The starting design is a 77-residue minibinder set against a bacterial JAB domain-containing protein.

Target: MSKRLHQQIAKLALEASPEEVCGVVQEGKAIRCENKASEPTQAFLIDAETYLKYVPDTIFHSHPFGVYGFSEHDIAVAANMDLISYVYVVETDTLEKWSAEKGIEVFNKVLNR

Starting design: SRERRLEIKKAIEEFIKLIEELLEKGKPEEIRRKEIESKNSRIRFYAEWDPDGEIYVNLRIGGDVVAVFPIFKRKKR

Backbone model:
Amino acid sequence: MSKRLHQQIAKLALEASPEEVCGVVQEGKAIRCENKASEPTQAFLIDAETYLKYVPDTIFHSHPFGVYGFSEHDIAVAANMDLISYVYVVETDTLEKWSAEKGIEVFNKVLNR
Amino acid sequence: SRERRLEIKKAIEEFIKLIEELLEKGKPEEIRRKEIESKNSRIRFYAEWDPDGEIYVNLRIGGDVVAVFPIFKRKKR
Repeated sequence: MSKRLHQQIAKLALEASPEEVCGVVQEGKAIRCENKASEPTQAFLIDAETYLKYVPDTIFHSHPFGVYGFSEHDIAVAANMDLISYVYVVETDTLEKWSAEKGIEVFNKVLNR
Repeated sequence: SRERRLEIKKAIEEFIKLIEELLEKGKPEEIRRKEIESKNSRIRFYAEWDPDGEIYVNLRIGGDVVAVFPIFKRKKR
């Protein structure tokens, strides 16, 4: 049960709001990374330095307002880079997990708020 | 898989080295057209300038998807 990880992602997202958070997961821990996107739309970007440092199998980001769930681009990035991806939607306290094996899984009331 | 993720890491490292060499030689215009293909021919990198002087690396796999990694900034003049 990954509730501890889910809550870590959600808490980091709340701390970053109203900005999007992004990061990687290492050994079950969510690690916030600097968002270096020059186009801070709904898409997250993993910069090259972050990828080289962690070589992650799992990434995450958040939507603080107005955007719900994964975009097509989010899923394409994760699928093509063989990643599991999480997105936390601040407005609904909902976490979505994408994997190639299971597609999108939804977890409600992550922080129970 | 881990193998693909490590292949991507190696490709990124090789691409960074190439870009640094071109910048050192004063040939930034060649960066816009550089492409590195991994052992898996489905993984390619392309560099693009943007108006702010950043160099973006576009990741293309299978011809379908591009992930953008802002890797370099050059000083604007």

The binder's first helix lies across target Tyr51, Leu52, Val55 and Met81, with its N-terminal end near target Asp82. From the binder's sheet, Ile61, Phe69 and Ile71 rest on target Asn80, Asp47 and Ala48, respectively.

All structures and binding changes here are computed by modelling the interface, and none is measured. Each design mutates the best design so far and is compared with it.

## Design 1

What follows from Arg5Leu and Val65Ala? Arg5 hydrogen-bonds with target Tyr51 and Pro56 and lies against Asp57, while Val65 has no stable contact.

Prediction: Computed binding goes down sharply, and no reliable pose emerges. Leucine cannot make arginine's side-chain hydrogen bond, a plausible cause, though neither mutation is tested alone.

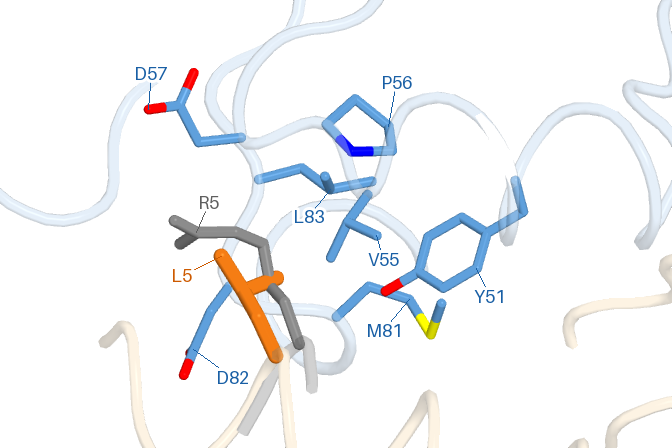
Arg5Leu near target Tyr51, Pro56 and Asp57, with the old side chain gray, the new one orange and target residues blue. Each close-up shows one of several predicted models, with close polar atoms joined by dashes; the text counts only contacts that most of the models share.

## Design 2

Ser1 makes a backbone hydrogen bond to target Asp82, and Ile12 sits against Tyr51 and Leu52. How do Ser1Arg and Ile12Trp fare?

Prediction: The pair scores far below the starting design, leaving the binder's placement uncertain. Tryptophan may crowd the helix contact, but Arg1 could contribute too.

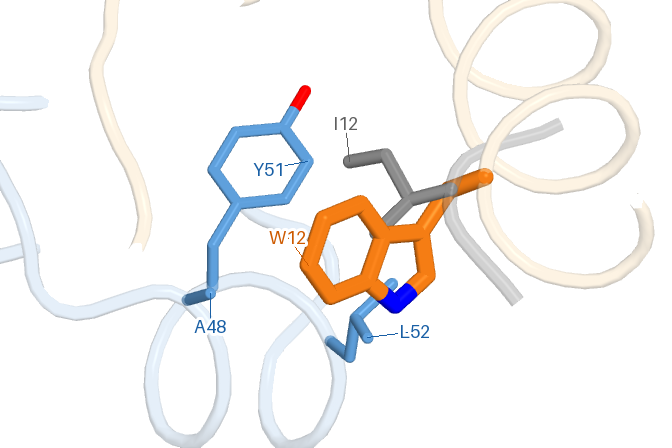
Ile12Trp beside target Ala48, Tyr51 and Leu52.

## Design 3

Leu59 grazes target Met81, and Pro70 has no lasting partner. What about Leu59Met with Pro70Phe?

Prediction: The combination is computed to be favorable and is kept. Met59 still only grazes target Met81, Phe70 brushes Lys36, and binder Val68 now meets target Leu45. Replacing proline frees a backbone NH, which may help the binder's fourth strand pair with the target, although the credit cannot be divided.

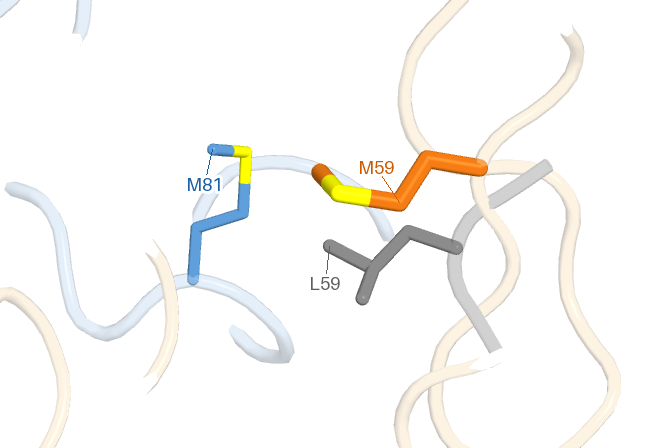
Leu59Met next to target Met81.

## Design 4

What do Lys9Arg and Ile16Arg do? Lys9 rests on target Leu52 and Val55, while Ile16 just reaches Ala48 and Leu52.

Prediction: Computed binding is essentially unchanged, so neither is kept. Arg9 adds contact with target Tyr51, and Arg16 forms a salt bridge with Glu49. Exposed charge pairs often gain little over their interactions with water, which may apply here.

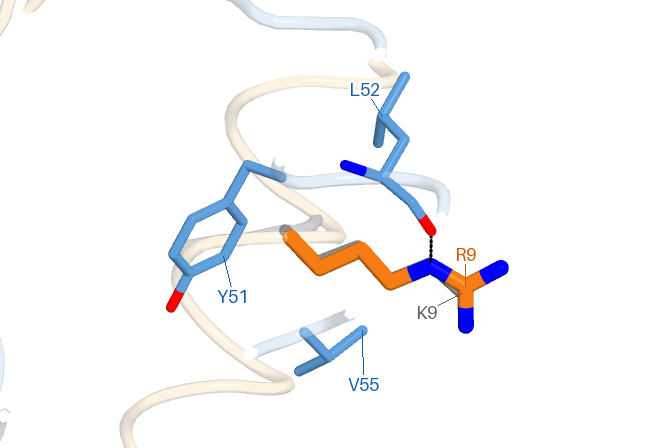
Lys9Arg with target Tyr51, Leu52 and Val55.

## Design 5

Phe70 lightly touches target Lys36. Does Phe70Tyr make a difference?

Prediction: It scores level with the best design so far, and phenylalanine stays. Tyr70 holds no consistent contact, so its hydroxyl seems to offer nothing.

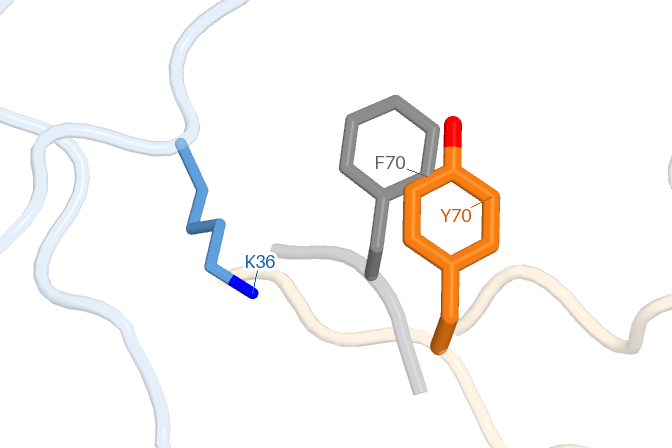
Phe70Tyr near target Lys36.

## Design 6

How do Ile12Leu and Glu54Asp fare? Ile12 contacts target Tyr51 and Leu52, and Glu54 has no regular partner.

Prediction: Together they are expected to enhance affinity greatly, and both carry forward. Leu12 rests on target Leu52, and Asp54 edges up to Lys36. Binder Arg4 and Met59 settle on target Met81, and Arg5 hydrogen-bonds to the backbone of target Asp82, though binder Asp64 loses its bond to target Asn80. Leucine may seat the helix better, but either mutation could be responsible.

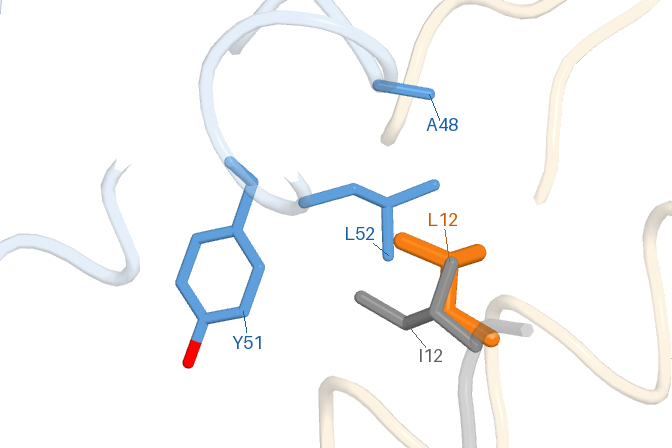
Ile12Leu among target Ala48, Tyr51 and Leu52.

## Design 7

Val66 pairs its backbone with target Phe44 and nestles against Val77, Asn80 and Met81. What happens with Val66Lys?

Prediction: Computed binding goes down, and valine stays. Lys66 only skims target His73 and Val77, while binder Val68 loses its backbone bonds to target Phe44 and Ile46. A charge probably suits this largely nonpolar patch poorly, disturbing the strand pairing.

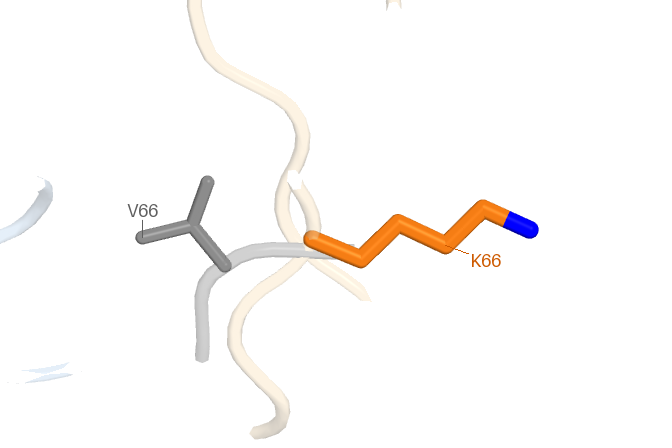
Val66Lys, with the old binder overlaid on the new pose.

## Design 8

Ala67 touches target Met81, while Phe70 leans on Lys36 and pairs its backbone with Ile46 and Ala48. What of Ala67Gln with Phe70His?

Prediction: This is computed to be unfavorable and is dropped. His70 keeps those contacts and adds target Leu45, while Gln67 moves to Leu45 and His73. Binder Arg4, Met59 and Val66 all leave target Met81, a loss that Val68's new contact there apparently cannot offset.

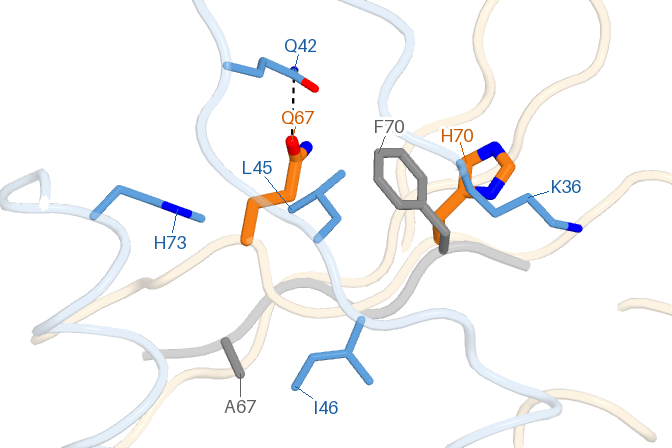
Phe70His and Ala67Gln near target Lys36, Leu45, Ile46 and His73, with the old binder overlaid on the new pose.

## Design 9

Tyr56 has no persistent contact with the target. What does Tyr56Arg bring?

Prediction: It scores above the best design so far and is adopted. Arg56 forms a salt bridge with target Glu39, and binder Asp52 gains one with target Lys36. Matching charges along this loop is the likely benefit.

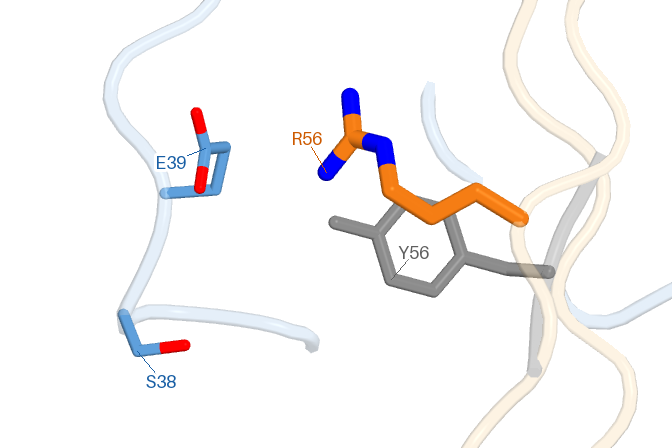
Tyr56Arg by target Ser38 and Glu39.

## Design 10

Lys9 lies against target Val55. What is the effect of Lys9Ala?

Prediction: The mutation is expected to reduce affinity and is set aside. Ala9 still touches target Val55, so the contacts do not explain the decline.

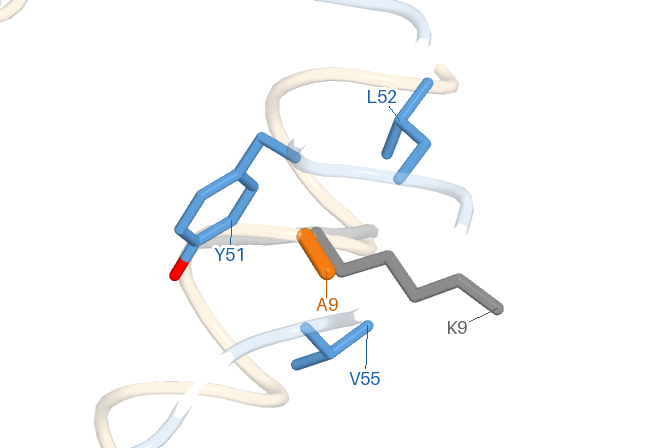
Lys9Ala facing target Tyr51, Leu52 and Val55.

## Design 11

How do Arg32Ser and Ala67Pro fare? Arg32 has no stable target contact, and Ala67 sits against target Phe44 and Met81.

Prediction: Computed binding goes down steeply, and both are dropped. Ser32 finds no partner, while the binder shifts, bringing Pro67 to target His73, Ala76 and Val77. Binder Val66 and Val68 lose their backbone bonds to target Phe44. Proline probably distorts the strand, though Ser32 may also matter.

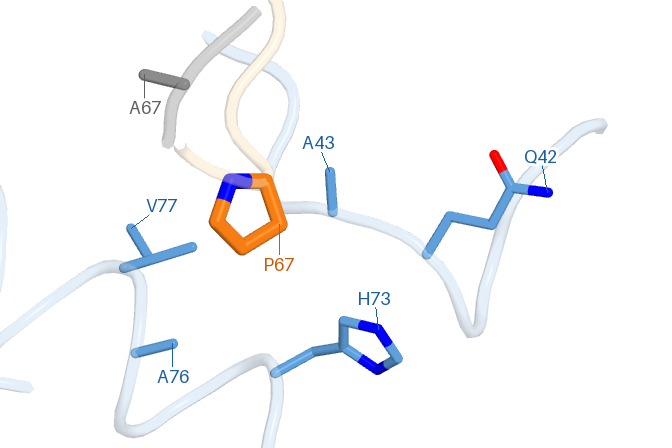
Ala67Pro near target His73, Ala76 and Val77, with the old binder overlaid on the new pose.

## Design 12

Lys9 contacts target Val55, and Val68 pairs with Phe44 and Ile46 while touching Leu45. What comes of Lys9Ala with Val68Thr?

Prediction: The pair scores below the best design so far and is not kept. Ala9 touches target Tyr51 and Val55, but Thr68 only brushes the target strand, and binder Val66 loses its bond to target Phe44. Since Lys9Ala is unfavorable alone, threonine's share is unclear.

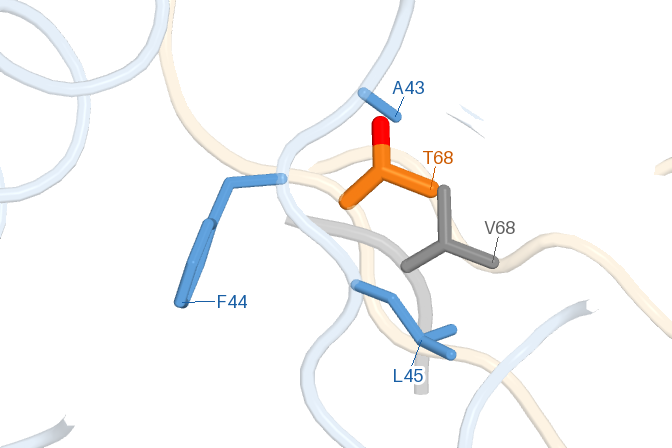
Val68Thr alongside target Ala43, Phe44 and Leu45.

## Design 13

What if Ala67Pro and Val68Thr come together? Ala67 touches target Phe44 and Met81, and Val68 lies along Phe44, Leu45 and Ile46.

Prediction: They are computed to be unfavorable and are discarded. The binder moves, placing Pro67 against target His73, Ala76 and Val77, with Thr68 making a backbone bond to His73. Losing the binder's Val66 bond to target Phe44 and its Arg56 salt bridge probably contributes.

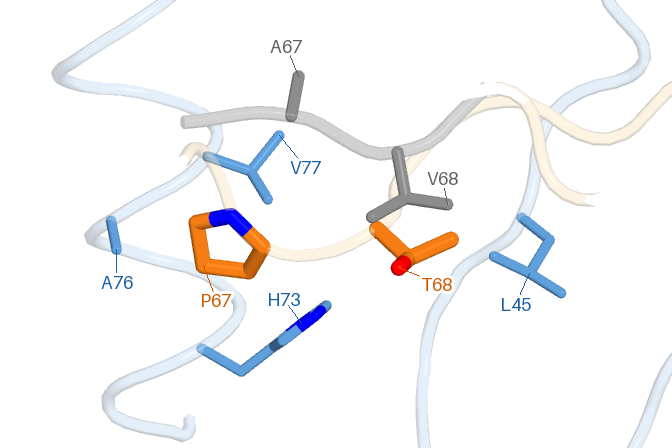
Ala67Pro and Val68Thr near target Leu45, His73, Ala76 and Val77, with the old binder overlaid on the new pose.

## Design 14

Ile8 fits against target Tyr51 and Met81. What does Ile8Ala do?

Prediction: It is expected to reduce affinity greatly, so isoleucine stays. Ala8 holds no contact, and binder Arg4 and Ala67 also leave target Met81. Isoleucine's nonpolar bulk appears to anchor this region.

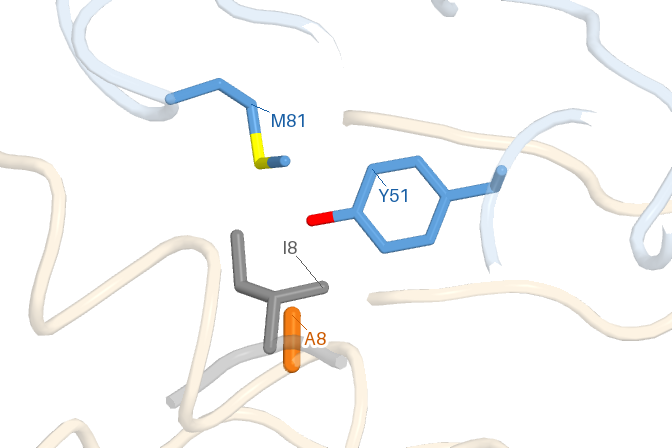
Ile8Ala opposite target Tyr51 and Met81.

## Design 15

Ser1 has its backbone hydrogen bond to target Asp82. How does Ser1Arg fare alone?

Prediction: Computed binding goes down, and serine remains. Despite its opposite charge, Arg1 hardly reaches target Asp82, and the lost hydrogen bond may explain the cost.

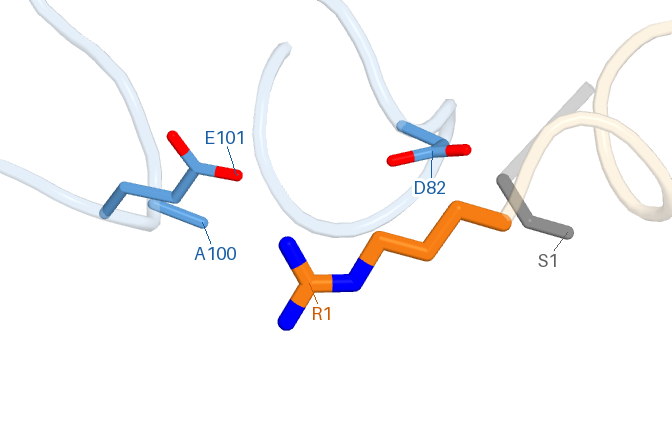
Ser1Arg near target Asp82, Ala100 and Glu101.

## Design 16

What about Leu12His and Ile16Phe? Leu12 rests on target Leu52, and Ile16 grazes Ala48 and Leu52.

Prediction: This design scores far below the best design so far and is dropped, with no dependable pose. As with Trp12, a ring may fit poorly here, but both rings arrive with another mutation.

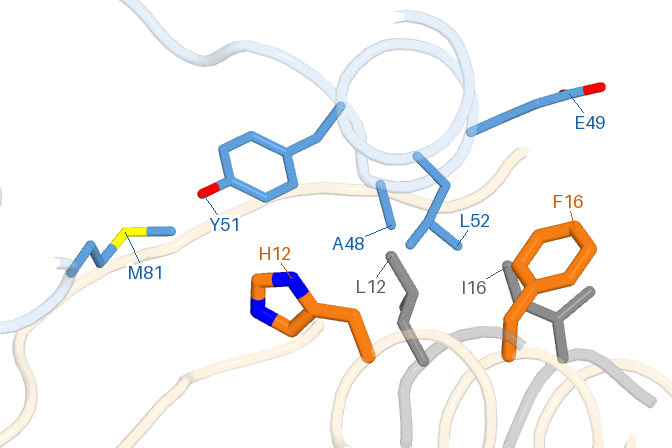
Leu12His and Ile16Phe around target Ala48, Tyr51 and Leu52.

## Design 17

Glu13 touches target Leu52, and Ala67 touches Phe44 and Met81. What follows from Glu13Lys with Ala67Ser?

Prediction: The pair is computed to be strongly unfavorable and is left behind. Lys13 still meets target Leu52, while Ser67 makes a backbone bond to His73. The binder loses its Val66 backbone pairing and its Asp50 and Arg56 salt bridges, suggesting a displaced sheet, though neither mutation is isolated.

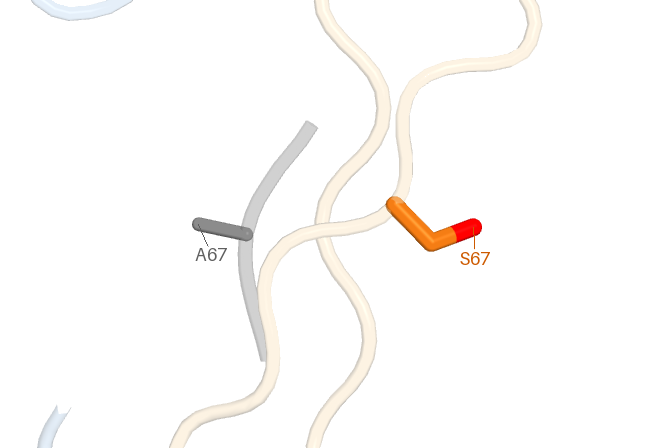
Ala67Ser, with the old binder overlaid on the new pose.

## Design 18

With Lys9 against target Val55, what is the effect of Lys9Phe?

Prediction: Computed binding goes down sharply, no trustworthy pose appears, and lysine stays. Since arginine is tolerated and alanine is not, this position may prefer a long, flexible, positive side chain.

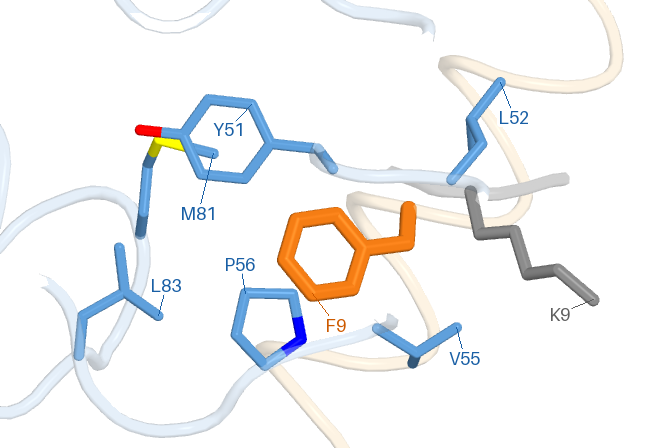
Lys9Phe near target Tyr51, Leu52 and Val55.

## What the target asks of a binder

Design 9 is the best overall, carrying Ile12Leu, Glu54Asp, Tyr56Arg, Leu59Met and Pro70Phe. It scores far above the start, with a confidently modelled interface.

Final design: SRERRLEIKKALEEFIKLIEELLEKGKPEEIRRKEIESKNSRIRFYAEWDPDGDIRVNMRIGGDVVAVFFIFKRKKR

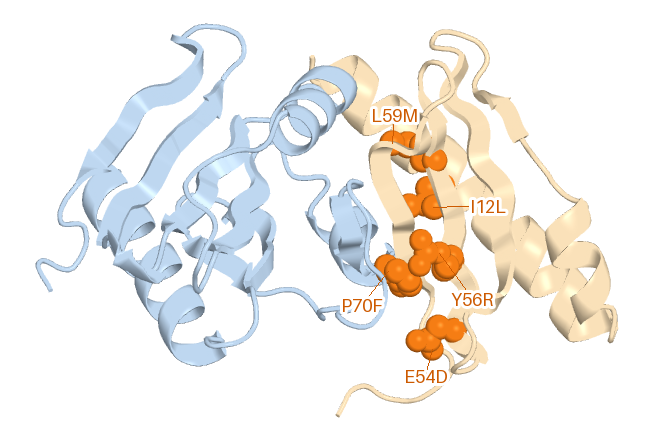
The final complex, with the target pale blue, the binder pale orange and side chains that differ from the start as orange spheres.

The predictions favor a helix that covers target Tyr51, Leu52 and Met81 with aliphatic side chains, above all binder Ile8, supported by Leu12. Around them, they favor keeping binder Ser1 and Arg5 near target Asp82, and lysine or arginine at position 9.

They also favor a strand whose Val66, Val68 and Phe70 pair with the backbone of target Phe44, Ile46 and Ala48. Binder Val66, the small Ala67 and Met59 gather on target Met81, and tyrosine serves as well as phenylalanine at 70. Nearby, binder Arg56 matches target Glu39, while Asp50, Asp52 and Asp54 surround target Lys36.

The predictions argue against shrinking binder position 8, placing arginine at 1, alanine or phenylalanine at 9, or lysine at 66. On the weaker evidence of paired mutations, they also suggest avoiding rings at 12 and proline or polar side chains at 67.